# Nanobody variants against a bacterial ASCH domain-containing protein

The target is an ASCH domain-containing protein from bacteria.

Target sequence: MNIIFKEEALSELYETGKTKDKKYKQICKNKRLVDGYIRAVGIIYDVECTDELKNFSFLHYEKLRHQQKEPLSSVRLVNGLVERLLFKETQDGIEVELIEIDSTHYGNKK

Starting nanobody, numbered sequentially along the chain: QVQLVESGGGVVQPGRSLRLSCAASGFILGYYRMGWYRQAPGKQRELVASIKSFVGSTNYADSVKGRFTISRDNSKNTMYLQMNSLKPEDTAVYYCAKQSSPDASTPRPRWGQGTQVTVSS

All structures and outcomes here come from computed predictions, and none from measurements of binding.

## 1. I28->L and S101->T

In the starting nanobody, I28 of CDR1 only grazes target D35. S101 of CDR3 hydrogen-bonds to target Y45 and, through its backbone, to target E15.

Predicted binding is essentially unchanged, so the starting design remains the current lead. L28 makes no lasting contact. T101 keeps the backbone bond, also hydrogen-bonds to E15, and rests against target F5, Y14 and E15, but gives up Y45. These gains and losses may roughly cancel.

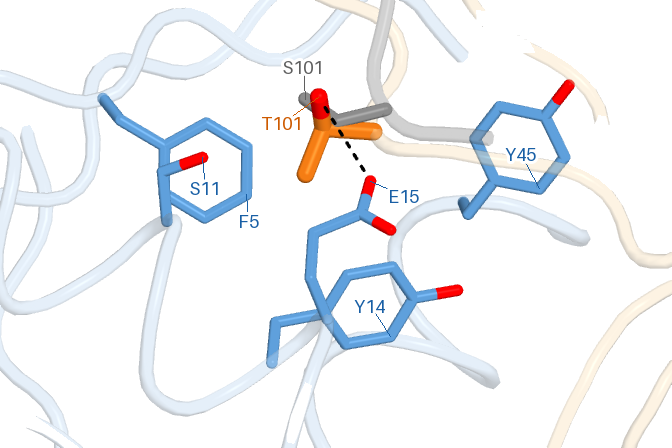
S101->T near target F5, Y14, E15 and Y45, with the old side chain in gray, the new one in orange and target residues in blue. Throughout, dashed lines are the polar contacts of just the one model drawn; only those that persist from model to model count as bonds in the text.

## 2. F54->W

Binder F54, in CDR2, lies against R39 and I43 on a target helix.

With tryptophan here the design ranks better and becomes the current lead. W54 keeps both contacts and also covers target G42. The backbones of binder W54 and V55 now hydrogen-bond to target D46, while binder S53 loses its bond to the G42 backbone. Glycine leaves an open spot on a helix surface, which the larger ring probably fills more fully.

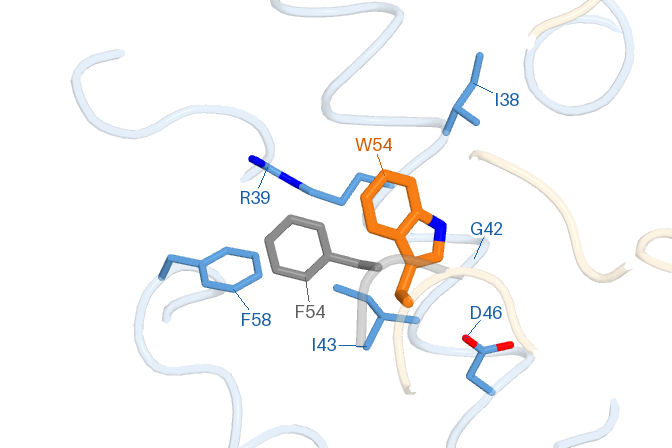
F54->W beside target R39, G42, I43 and D46.

## 3. R33->Y and D103->E

R33 in CDR1 forms a salt bridge with target D46 and a hydrogen bond to the backbone of target Y45. D103 in CDR3 just brushes target F5.

The pair scores far below the current lead and is dropped. Y33 only skims target Y14 and D46, and E103 skims target N2, although binder S53 regains its bond to G42. Losing arginine's polar contacts is a plausible cause, but either change could contribute.

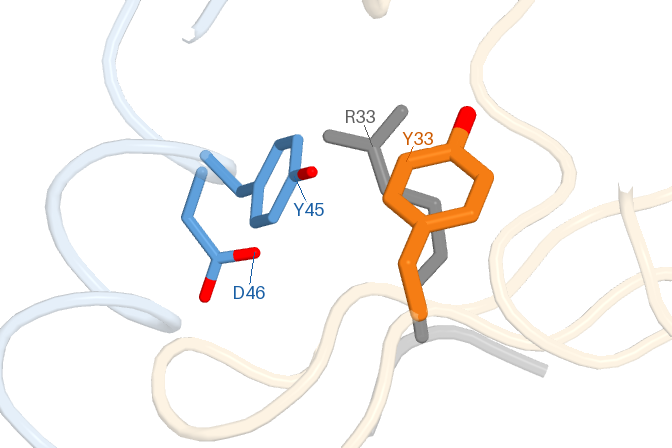
R33->Y next to target Y45 and D46.

## 4. S53->K and V55->S

Both of these CDR2 residues engage target D46. S53 hydrogen-bonds to it through backbone and side chain, while V55 offers a backbone bond and packing.

The modelled interface deteriorates sharply, with no reliable placement of the nanobody, and neither change is kept. Lysine might seem a natural partner for aspartate, but it may be too long for serine's place, and S55 has less nonpolar surface than valine. The two effects cannot be separated.

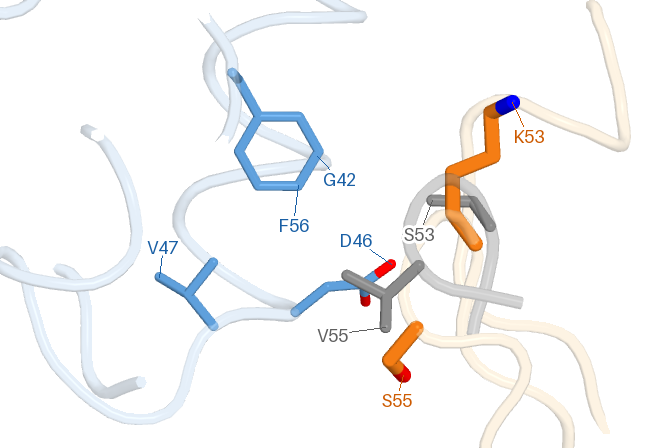
S53->K and V55->S with target G42, D46, V47 and F56.

## 5. W54->F and V55->G

Binder W54 covers target R39, G42 and I43, and V55 leans on target D46. Both bond to D46 through their backbones.

This design ranks far worse, has no dependable binding geometry, and is set aside. It differs from the starting nanobody only by G55, and that nanobody does form a defined interface with F54. The glycine therefore probably adds to the cost of losing tryptophan, perhaps by loosening the loop around D46.

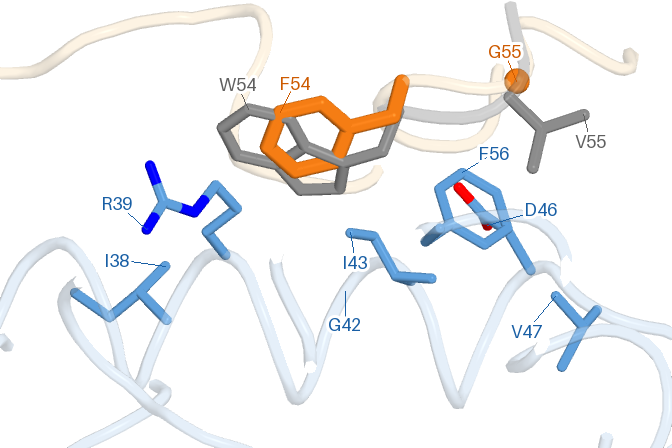
W54->F and V55->G among target R39, G42, I43 and D46.

## 6. Y31->G and K98->E

Y31 in CDR1 hydrogen-bonds to target D35 and lies against D35 and I38. K98 in CDR3 forms a salt bridge with target E15 and bonds to its backbone.

Together the changes are predicted to be severely damaging, and the current lead stands. The complex is too uncertain for new contacts to be read. Glycine removes the ring's packing and glutamate would put a negative charge near E15, so either could be responsible.

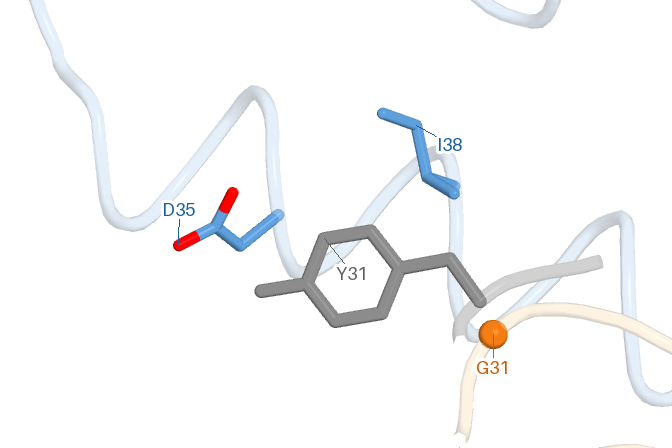
Y31->G beside target D35 and I38.

## 7. K98->E and P102->I

Here both changes fall in CDR3, where K98 pairs with target E15 and P102 sits against target Y45.

Predicted binding is greatly reduced, again without a trustworthy model of the complex, and the design is discarded. Sharing K98->E with the previous design makes repulsion from E15 a reasonable suspect, though that change is not tested alone. Replacing proline may also cost the loop some rigidity.

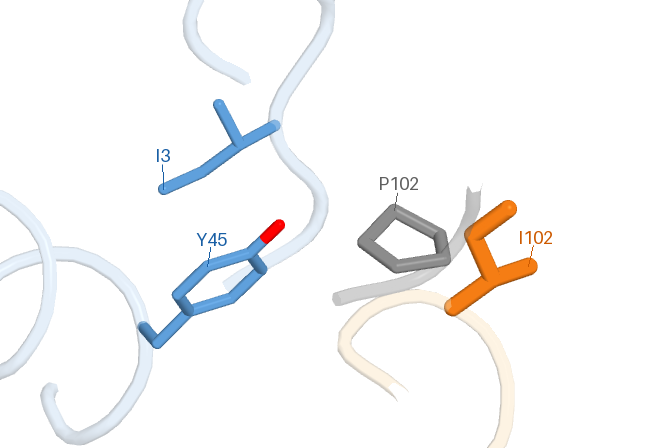
P102->I near target I3 and Y45.

## 8. Y32->H

Y32 in CDR1 contacts target Y14 and I38 and hydrogen-bonds to the Y14 backbone.

This single change scores far below the current lead, so tyrosine stays. H32 still touches Y14 but loses the hydrogen bond and I38. In CDR2, W54 and V55 lose their hold on target D46, while S53 bonds to target G42 and V55 meets target F56. Histidine is probably too short to span Y14 and I38, and the nanobody appears to settle differently as a result.

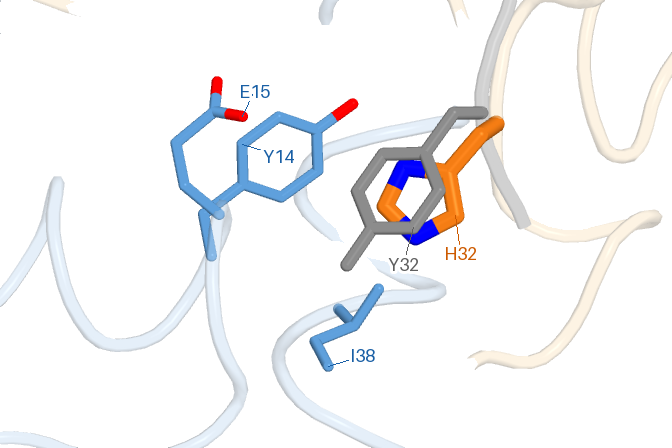
Y32->H with target Y14, E15 and I38.

## 9. R33->T

Binder R33 reaches the backbone of target Y45 and pairs with the charge of target D46.

Threonine is predicted to be tolerated, ranking about level, and the current lead keeps R33. T33 hydrogen-bonds to D46. Elsewhere, binder S53 loses its side-chain bond to D46, while binder V55 and Q99 gain packing against target F56 and Y45, respectively. The salt bridge thus seems replaceable when another polar contact to D46 takes over.

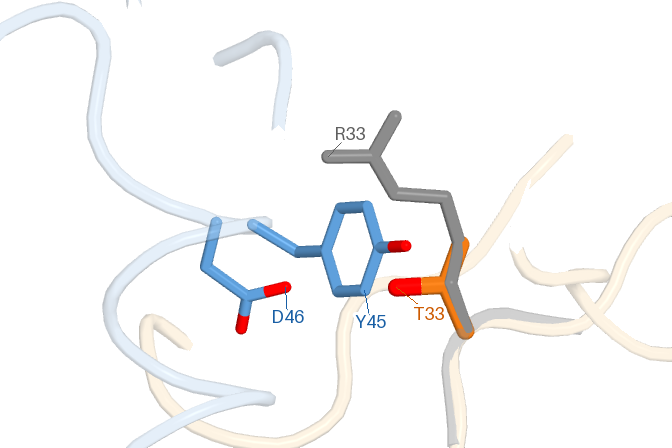
R33->T beside target Y45 and D46.

## 10. S57->G and Q99->E

Neither S57 in CDR2 nor Q99 in CDR3 has a persistent contact with the target.

The modelled interface improves, and both changes join W54 in the current lead. G57 still makes no stable contact, but E99 hydrogen-bonds to target Y45, and binder R108 gains a salt bridge with target E15. A carboxylate is a good acceptor for a tyrosine hydroxyl, which may explain the gain, although an effect of glycine on CDR2 shape cannot be excluded.

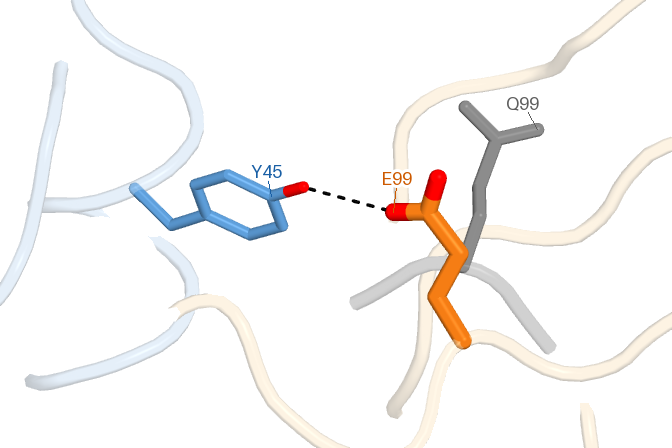
Q99->E next to target Y45.

## 11. R33->Y

This time tyrosine is introduced alone. In the current lead, R33 lies along target Y45, bonds to its backbone and forms a salt bridge with target D46.

The design ranks worse and is not kept. Y33 hardly reaches D46. The side-chain bonds from binder S53 to D46 and E99 to Y45 disappear, as does P102's packing against target F5. New contacts from binder W54 to D46 and K98 to target E15 do not compensate. Unlike arginine or threonine, the rigid ring seems unable to present a polar group to D46.

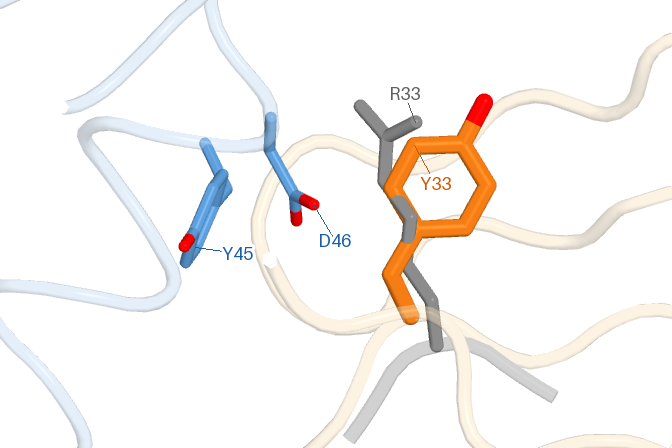
R33->Y with target Y45 and D46.

## 12. Y31->F and Y32->R

Both CDR1 tyrosines touch target I38. Y31 also contacts and hydrogen-bonds to target D35, while Y32 rests against target Y14 and bonds to its backbone.

Predicted binding is strongly reduced, so both tyrosines remain. F31 packs against target D35, I38 and R39 without the hydrogen bond. R32 keeps the backbone bond and I38 but loses the packing with Y14. In CDR3, E99 and R108 release target Y45 and E15, though S101 gains a backbone bond to E15. Together with design 8, this suggests that position 32 needs both ring and reach, but the missing hydroxyl at 31 may matter too.

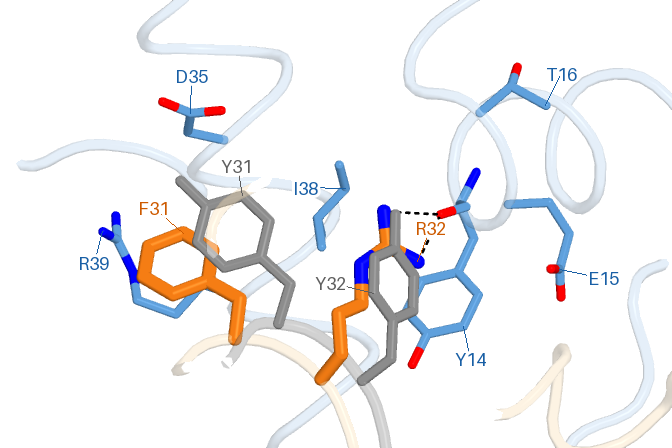
Y31->F and Y32->R among target Y14, D35, I38 and R39.

## 13. Y31->R and R108->Y

Binder Y31 sits on target D35 and I38, with a hydrogen bond to D35. R108 in CDR3 pairs with target E15.

The result scores below the current lead and is dropped. R31 keeps I38 and forms a salt bridge with D35, but comes close to the like charge of target K31. Y108 finds no steady partner. Binder K98 and S100 pick up E15, while binder R33 loses target Y45 and D46. The new salt bridge may be outweighed by nearby repulsion and these lost contacts.

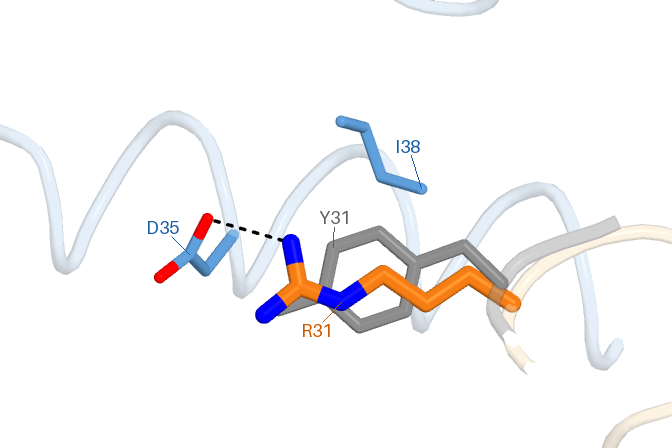
Y31->R near target D35 and I38.

## 14. S53->T and D103->N

Binder S53 bonds to target D46 through backbone and side chain, and binder D103 lightly touches target I3 and F5.

These conservative changes are predicted to be damaging and are not carried forward. T53 preserves the bonds to D46, and N103 adds one to the I3 backbone. The contacts do not explain the decline.

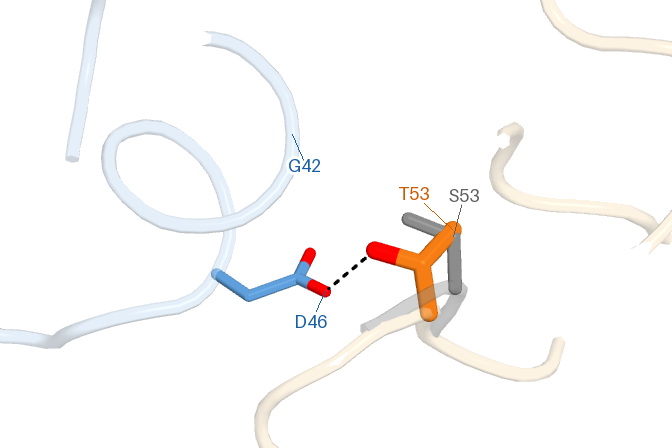
S53->T beside target G42 and D46.

## 15. S100->G and T106->H

Within CDR3, S100 rests against target E15, whereas T106 has no regular contact with the target.

The combination is predicted to be advantageous, and the current lead takes on both changes. G100 only grazes target Y14 and E15, and H106 makes no lasting contact, so direct interactions do not account for the gain. Glycine may allow a more comfortable loop conformation, but neither change is tested separately.

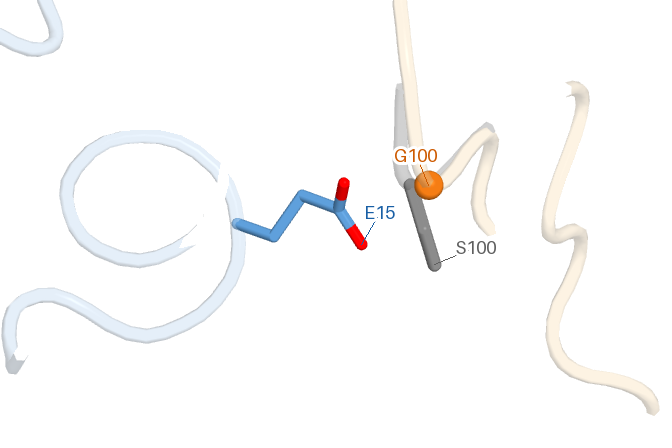
S100->G next to target E15.

## 16. D103->V

Binder D103 makes only glancing contact with the target strand carrying I3, I4 and F5.

Valine ranks worse, and aspartate is retained. V103 brushes target N2 and I3, and binder S101 gains packing against F5. However, binder Y31 and E99 lose their hydrogen bonds to target D35 and Y45, and V55 leaves target I43. Aspartate may help indirectly, by supporting a loop shape that positions other residues.

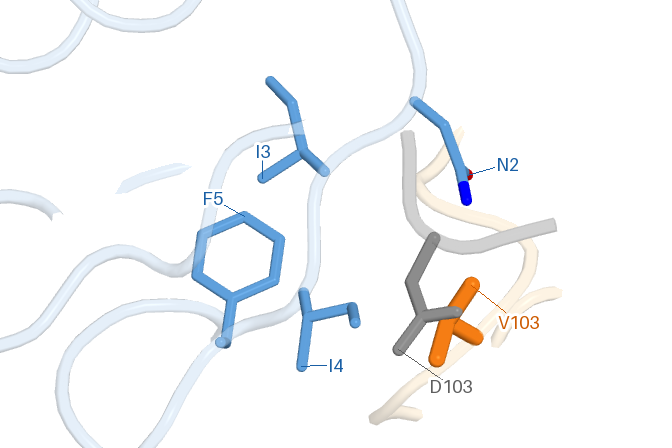
D103->V alongside target N2, I3, I4 and F5.

## 17. S101->G

In the current lead, S101 of CDR3 only skims target F5, S11 and E15.

Glycine leaves predicted binding about unchanged, and the lead keeps serine. The G101 backbone bonds to target Y45 as binder E99 loses its contacts there, and binder K98 replaces R108 as the salt-bridge partner of E15. As in design 1, CDR3 seems to trade one set of contacts for another of similar value.

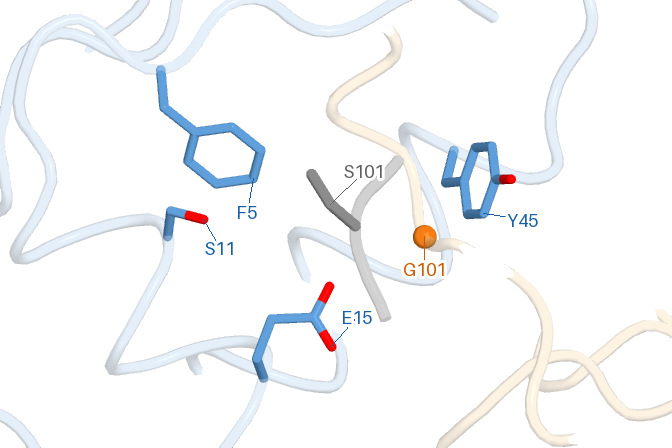
S101->G with target F5, S11, E15 and Y45.

## 18. R33->K and E99->H

Binder R33 and E99 both pack against target Y45 and hydrogen-bond to it, R33 by way of the target backbone. R33 also pairs with target D46.

The modelled interface deteriorates, and neither change is adopted. K33 still lies against Y45 but makes neither polar contact, H99 scarcely touches Y45, and binder V55 gains target F56. The missing polar contacts probably explain the drop, with each change's share unknown. Keeping a positive charge does not guarantee keeping a salt bridge.

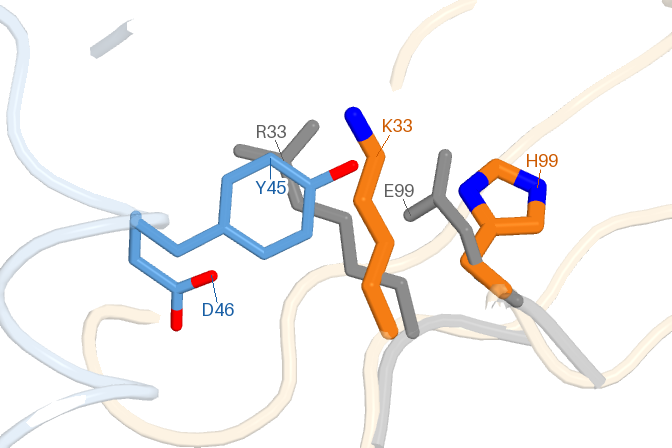
R33->K and E99->H beside target Y45 and D46.

## 19. D103->S and R108->K

Binder D103 brushes target I3, I4 and F5. Binder R108 hydrogen-bonds to target S11 and forms a salt bridge with target E15.

This design scores below the current lead, which stays in place. S103 remains marginal, K108 makes no stable contact, and binder E99 loses target Y45, although S101 gains contacts with E15. Lysine may lack the reach and branched hydrogen-bonding group needed to engage S11 and E15 together. Design 16 warns that losing D103 could also contribute.

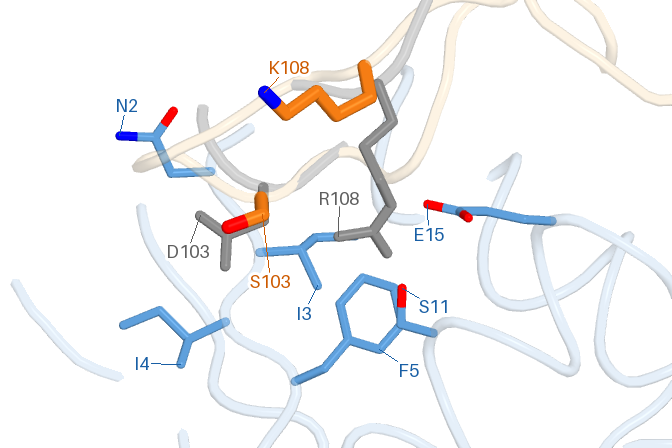
D103->S and R108->K near target I3, F5, S11 and E15.

## The best design and what the target wants

Design 15 is the best overall and ranks far better than the start. It carries F54->W, S57->G, Q99->E, S100->G and T106->H, and its interface is predicted with confidence.

Final sequence: QVQLVESGGGVVQPGRSLRLSCAASGFILGYYRMGWYRQAPGKQRELVASIKSWVGGTNYADSVKGRFTISRDNSKNTMYLQMNSLKPEDTAVYYCAKEGSPDASHPRPRWGQGTQVTVSS

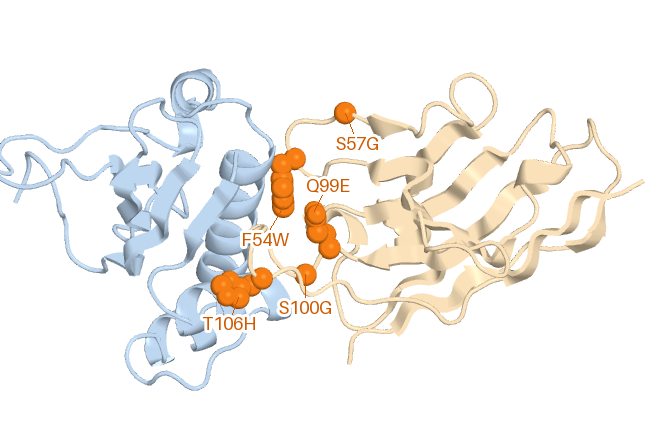
The final complex, with the target in pale blue, the binder in pale orange and side chains that differ from the start as orange spheres.

The predictions favor a binder that surrounds target D46 with hydrogen bonds, here from K52, S53, W54 and V55 of CDR2, with K52 also pairing with target E48. At position 54 they prefer tryptophan to phenylalanine over target R39, G42 and I43. They also favor keeping a small serine at 53 and a nonpolar valine at 55, though that evidence comes from paired changes.

In CDR1, the predictions favor tyrosines at 31 and 32, which combine packing and hydrogen bonding around target Y14, D35 and I38. The case is clearest for Y32. Position 33 does best with a side chain that makes a polar contact to D46, as arginine and threonine do.

In CDR3, the favored arrangement has E99 bonding to target Y45, P102 nestled among target I3, F5, Y14 and Y45, and R108 reaching target S11 and E15. Position 101 accepts several small residues, whereas every design that replaces D103 ranks lower despite its slight contact.

The predictions argue against histidine at 32, tyrosine at 33 and valine at 103. Less certainly, they also disfavor lysine at 53, glycine at 55 and a negative charge at 98 facing target E15.